The binder in this case covers a helical surface of a Tim10/DDP family zinc finger protein from Paramecium, where hydrophobic side chains lie among charged and polar ones. The binder is a nanobody, numbered sequentially along its chain rather than by an antibody convention.

Target: MDDQQTEIRMMYKNLTTDLRNKYSPHYNLYQKQTLDEKINCFKQNTQQPDLYYKCFAAIDERMQSNSVQLQQSFNKIEIEDSGCQQKCKDSYQQDNLKQNMCLKKCMEDLRDKAFKLQDTFYQAILKSNPEFKKIK

Starting nanobody: EVQLVESGGGVVQPGGSLRLSCVASRIDSGIYRMAWYRQTPGNQRDWLATIGLLGAKKYADSVKGRFTVSRDNAKNTVYLQMNSLRPEDTALYYCRDELFGYWGQGTLVTVSS

Predicted structure:
């Protein structure tokens, strides 16, 4: 019984590890792109500090908006996974084997959704970055 | 098998701050979606905050702006930073593992002058 719960927890740990490993290069590239944009704010507005700060603020506002939207999307799929888990527990209260098979399916669906969310996110924010092609 | 242990509770004056910790032990795996609840005598446990596996956060209206949930996956730990504490925040505070519904034993927070 504890071994089956341990296996399911390991599947969730593997999801977070796999997401981090696949998308760390994308995150790093996004951070570099953002820094380059901020440097350009300074180069174009060196004589007018108000324009420089407005340029910086616009970039920060976009970064914050992107972060909030991604967080909301992950929260949605995690809520869906919680509902999936509850259905498994309700449907198979007396059959631990079937319950655990059901829970693994919930985890597999979450995994697919999480990878698609990350792909969609980075495609949208990096599509015009020529270095993006070097990341698979 | 998983064991959740809350800590960081204590006595604090109104307006003060406390940081609660919830450590998950007896597992080699990471922590999943975790939540904080609190309970006063004679009442049901009230949900306060949830932090998702990937860091998404949600708060009850009663604590939004005052409480902040965070996580450290390397330490299997979830935190609740509580600021601007009020006497009505006095309660037993619990963390919960939302995957299998395990609860910790709770840590007591008392806010009084």
């Amino acid at each position: 019984m504890d071994d089956q719960q341990t296996e399911i927890r390991m599947m969730y740990k593997n999801l977070t590890t796999d997401l981090r490993n696949k998308y760390s290069p994308h995150y790093n590239l996004y951070q570099k792109q953002t820094l380059d944009e901020k440097i350009n704010c300074f180069k174009q507005n060196t004589q007018q500090p108000d324009l420089y700060y407005k340029c910086f603020a616009a970039i920060d506002e976009r970064m914050q908006s992107n972060s909030v939207q991604l967080q909301q999307s992950f929260n949605k799929i995690e809520i869906e996974d919680s509902g999936c888990q509850q259905k498994c527990k309700d449907s198979y209260q007396q059959d631990n084997l079937k319950q655990n098979m059901c829970l693994k399916k919930c985890m597999e669906d979450l995994r697919d959704k999480a990878f698609k969310l990350q792909d969609t996110f980075y495609q949208a924010i990096l599509k015009s970055n020529p270095e993006f092609k070097k990341i698979k | 098998e998983v064991q959740l242990v809350e800590s960081g509770g204590g006595v604090v004056q109104p307006g003060g701050s406390l940081r609660l910790s919830c450590v998950a032990s007896r597992i080699d795996s990471g922590i999943y979606r975790m939540a904080w609840y609190r309970q006063t005598p004679g009442n049901q446990r009230d949900w306060l905050a949830t932090i998702g596996l990937l860091g998404a956060k949600k708060y009850a209206d009663s604590v939004k702006g005052r409480f902040t949930v965070s996580r450290d996956n390397a330490k299997n730990t979830v935190y609740l930073q509580m600021n601007s504490l009020r006497p009505e925040d006095t309660a037993l505070y619990y963390c919960r593992d939302e995957l299998f519904g395990y609860w910790g034993q709770g840590t007591l927070v008392t806010v009084s002058s």

All structures and binding outcomes here are computational predictions, and none has been measured. Each candidate is made from the current lead, the best design so far, and compared with it.

The substitution Y32W, in CDR1, is predicted to bind worse. The nanobody's Tyr32 rests against the target's Tyr12 and hydrogen-bonds to its Asp81. With tryptophan, no reliable binding arrangement emerges, possibly because the double ring is too large for the space.

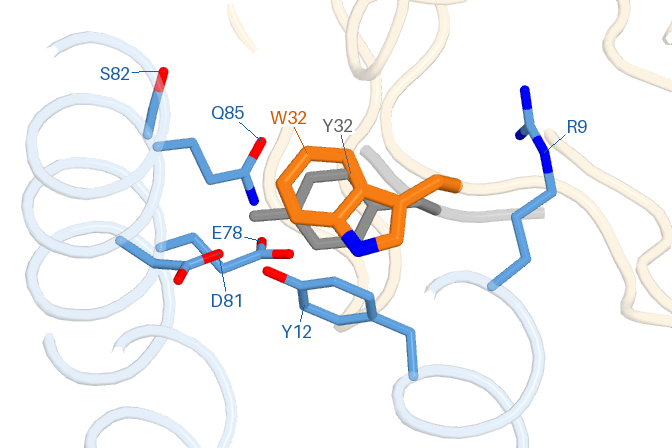
Y32W near the target's Tyr12 and Asp81, with the old side chain gray, the new one orange and target residues blue. Each close-up shows one of several predicted models, with close polar atoms joined by dashes; the discussion ignores those that don't recur across predictions.

Also in CDR1, D28K is predicted to be neutral. Asp28 has a backbone hydrogen bond with the target's Lys13, whereas lysine only grazes Met10 and Lys13. Tolerance of a charge reversal suggests that this side chain contributes little.

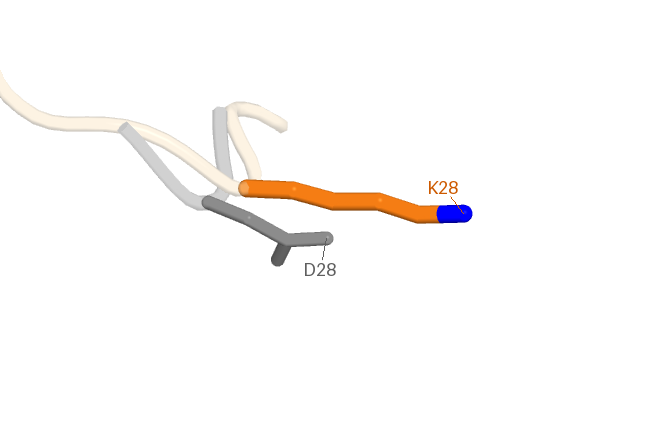
D28K, with no target residue close enough to be drawn.

Y102T, in CDR3, is predicted to be harmless. Tyr102 lies against the target's Gln5 and hydrogen-bonds to it, while the shorter threonine makes no lasting contact. A visible hydrogen bond can evidently be dispensable.

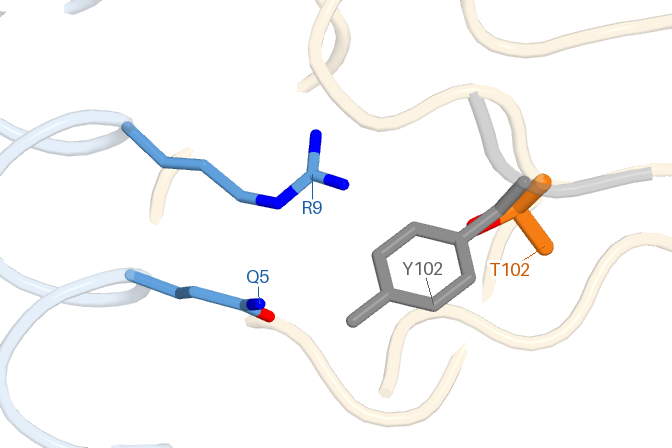
Y102T beside the target's Gln5 and Arg9.

Combining L53F in CDR2 with L99E in CDR3 gives a predicted loss. Leu53 touches the target's Thr16 and Leu99 its Ile8 and Tyr12, with backbone hydrogen bonds to Glu78 and Lys89 respectively. The variant has no dependable placement. Extra bulk at 53 or a charge against nonpolar groups at 99 could be responsible.

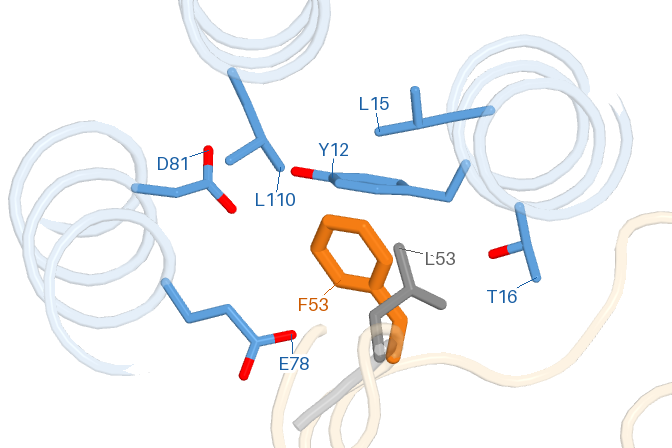
L53F among the target's Tyr12, Leu15, Thr16 and Glu78.

S29R in CDR1 together with F100L in CDR3 is predicted to be strongly deleterious. Ser29 sits against the target's Arg9 and Lys13, and Phe100 covers Gln5, Ile8 and Arg9. The modelled complex becomes uncertain. Arginine may be repelled by its positive neighbours, and leucine may cover less surface than the ring, but these effects cannot be separated.

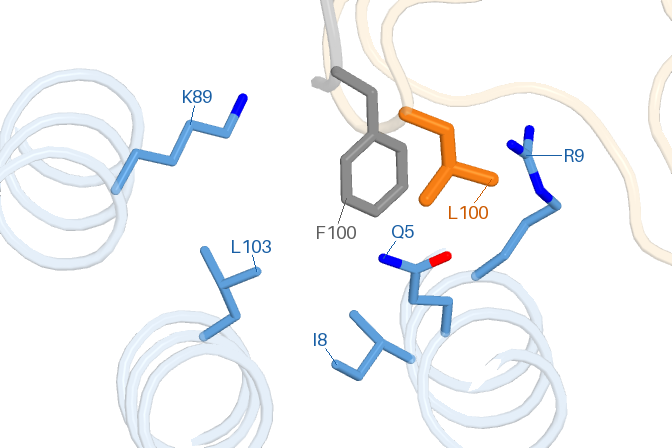
F100L near the target's Gln5, Ile8, Arg9 and Leu103.

Y32N brings a large predicted gain. Asparagine keeps the contact with the target's Tyr12, though the hydrogen bond to Asp81 is absent in this model. Elsewhere, the nanobody's Arg33 gains a hydrogen bond to Gln85, Ile27 meets Arg9, and Ser29 shifts from Lys13 to Met10, while Val2 leaves Arg9 and Leu99 leaves Tyr12. Taken with the tryptophan result, this suggests that a smaller residue lets the loops settle more comfortably. The candidate becomes the current lead.

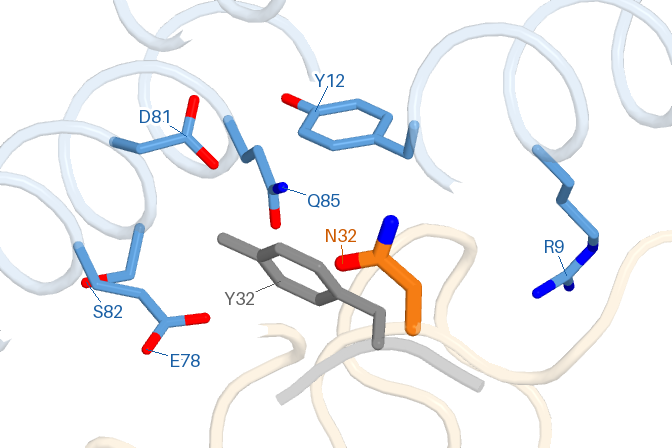
Y32N near the target's Tyr12, Asp81 and Gln85.

On this background, D28K again leaves predicted binding about the same. Aspartate now only brushes the target's Lys13, and lysine is similarly marginal near Thr6 and Lys13, as expected at the rim of an interface.

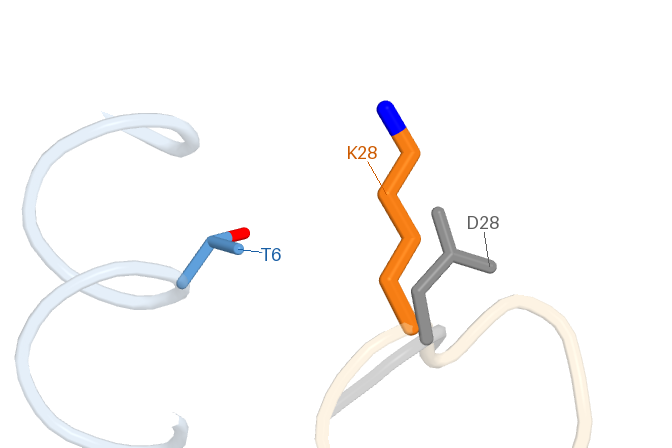
D28K beside the target's Thr6.

Next door, S29F is predicted to be neutral. Serine contacts the target's Arg9 and Met10, and phenylalanine extends this to Thr6 and Lys13. The wider coverage brings no computed advantage, which the contacts do not explain, and the lead retains Ser29.

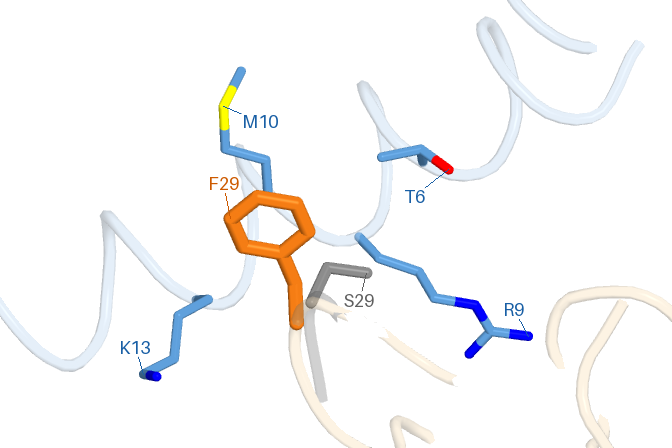
S29F among the target's Thr6, Arg9, Met10 and Lys13.

In CDR2, A56L is computed to be favorable. Ala56 contacts the target's Asn75 and Glu78, with a backbone hydrogen bond to the latter. Leucine preserves these and also reaches Ile79, plausibly burying hydrophobic surface that a methyl group leaves exposed. The nanobody's Leu54 gains a backbone hydrogen bond with Gln71, and Leu99 gives up Leu103 while regaining Tyr12 and its backbone bond with Lys89. The current lead now carries Y32N and A56L.

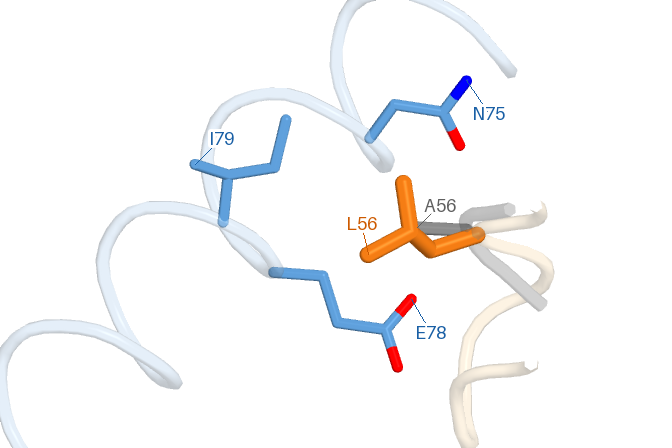
A56L beside the target's Asn75, Glu78 and Ile79.

L54I, in the same loop, is predicted to be harmful. Leu54 nestles against the target's Phe74, Glu78 and Leu110, with backbone hydrogen bonds to Gln71 and Glu78. Isoleucine adds Ile77 but loses the Gln71 bond, and the nanobody's Leu99 slips off Tyr12. The two side chains are isomers, so shape is the likely issue: branching next to the backbone may disturb the loop.

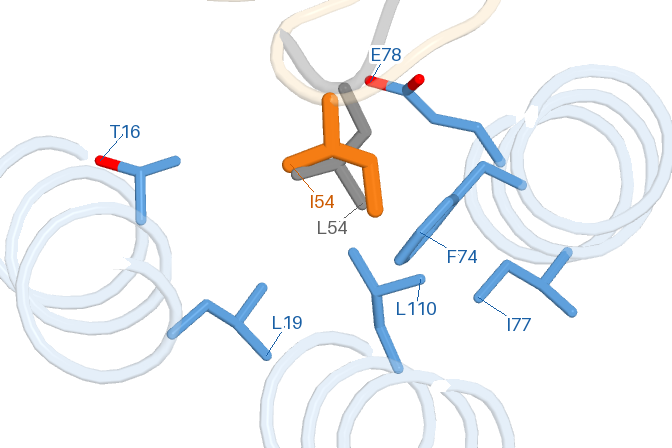
L54I among the target's Phe74, Ile77, Glu78 and Leu110.

A predicted loss accompanies R33K in CDR1. Arg33 lies along the target's Ser82 and hydrogen-bonds to Gln85, although it is close to the similarly charged Lys89. Lysine makes only a hydrogen bond to Ser82. The broad, flat end of arginine seems to offer something that positive charge alone does not.

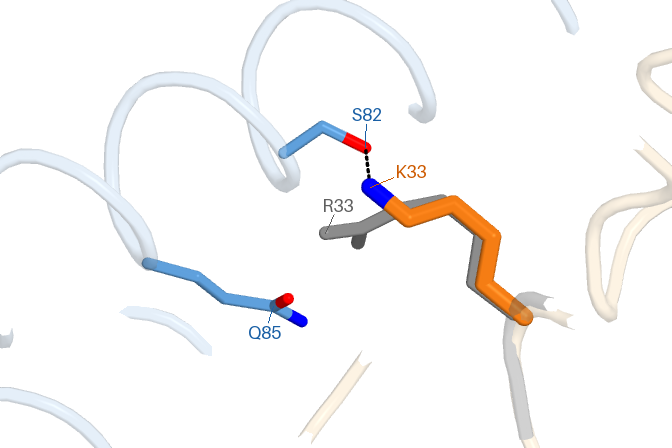
R33K beside the target's Ser82 and Gln85.

With L54H, the nanobody is predicted to bind much worse. Leucine's contacts with the target's Phe74 and Leu110 give way to a model with no trustworthy binding position. A polar ring is probably a poor match for this greasy site in both shape and chemistry.

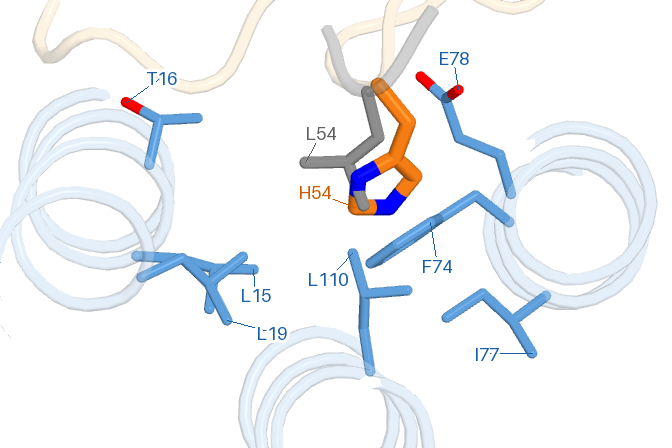
L54H laid onto the lead's pose, near the target's Leu15, Phe74, Ile77 and Leu110.

The pair R33F and L99P is predicted to be beneficial. Phe33 gives up arginine's hydrogen bond but spreads over the target's Glu78, Ser82 and Gln85, and puts no positive charge near Lys89. Pro99 keeps leucine's contacts with Tyr12 and Gln85 and the backbone bond with Lys89, and adds Leu103. The nanobody's Gly30 also forms backbone hydrogen bonds with Arg9 and Val2 returns to that residue, while Ser29 loses Met10 and Glu98 loses its bond with Lys89. A flat face at 33 and a stiffer CDR3 could each help, but neither substitution is tested alone. Both join the current lead.

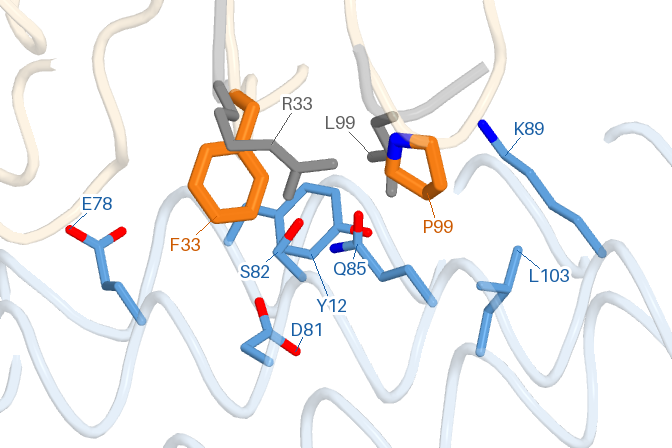
R33F and L99P near the target's Tyr12, Glu78, Ser82, Gln85, Lys89 and Leu103.

Making L53V and L56V together is computed to be highly unfavorable. Leu53 reaches the target's Tyr12, Leu15 and Thr16, Leu56 reaches Asn75, Glu78 and Ile79, and both have backbone hydrogen bonds with Glu78. The double variant finds no convincing fit. Valine's shorter reach or its branching near the backbone may matter, at either position or both.

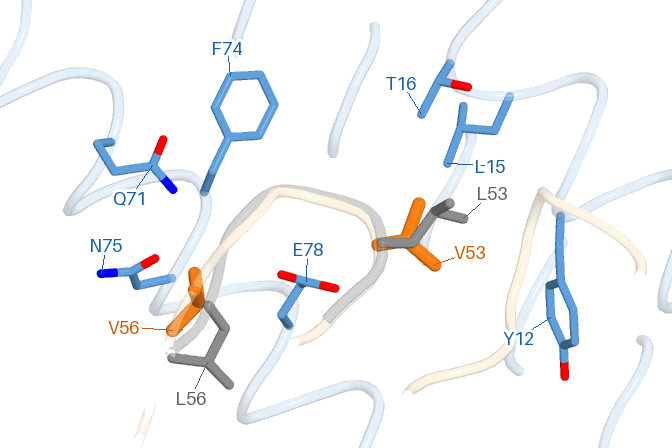
L53V and L56V laid onto the lead's pose, near the target's Tyr12, Leu15, Thr16, Asn75 and Glu78.

L56K produces a large predicted loss. Lysine might seem a natural partner for the target's Glu78, yet the complex can no longer be modelled with confidence. Since alanine is tolerated and leucine is preferred, this spot beside Ile79 appears to favor nonpolar contact over a charge.

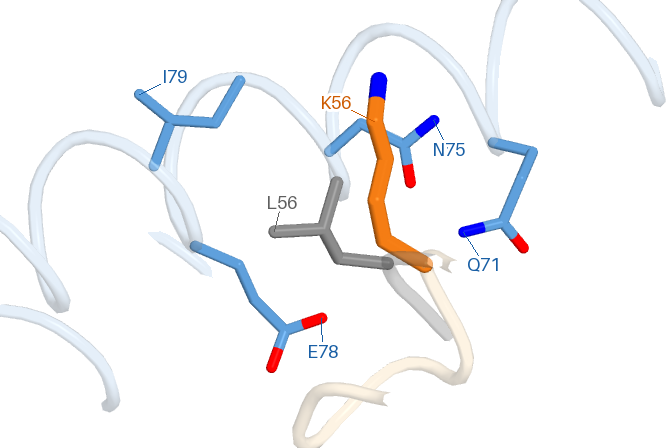
L56K laid onto the lead's pose, near the target's Asn75, Glu78 and Ile79.

The best design overall carries Y32N, R33F, A56L and L99P. It is predicted to bind much better than the starting nanobody, and its interface is modelled with confidence.

Final nanobody: EVQLVESGGGVVQPGGSLRLSCVASRIDSGINFMAWYRQTPGNQRDWLATIGLLGLKKYADSVKGRFTVSRDNAKNTVYLQMNSLRPEDTALYYCRDEPFGYWGQGTLVTVSS

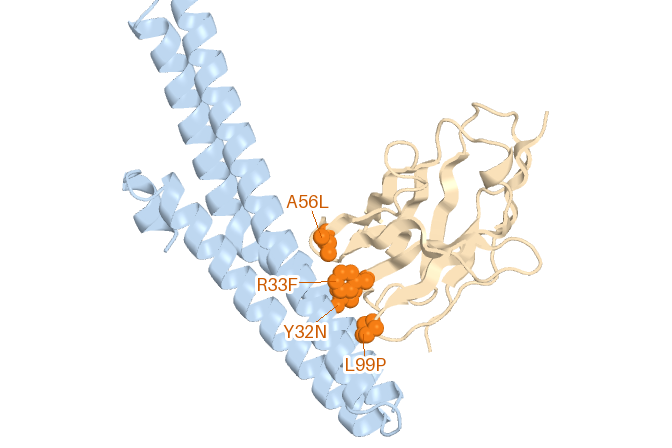
The final complex, with the target pale blue, the nanobody pale orange and side chains that differ from the start as orange spheres.

For this target, the predictions favor a leucine-rich CDR2. Leu54 fits against the target's Leu15, Phe74, Ile77 and Leu110, Leu56 reaches Ile79, and Leu53 covers Tyr12, Leu15 and Thr16, while the loop makes backbone hydrogen bonds with Glu78. In CDR1 they favor a small polar asparagine at 32, which in the final model both touches Tyr12 and hydrogen-bonds to Asp81. Phenylalanine at 33, over Ser82 and Gln85, and proline at 99, against Tyr12 and Leu103, are supported as a pair. Phe100 against Ile8 and Arg9, and the salt bridge from Asp97 to Arg9, are present in both the starting and final models, though their individual worth is untested.

The predictions argue against a bulky ring at 32, lysine at 33 or 56, and isoleucine or histidine at 54. The combinations L53F with L99E, S29R with F100L, and L53V with L56V are also disfavored. The nanobody's positions 28, 29 and 102 tolerate the single substitutions tried but show no predicted gain from them.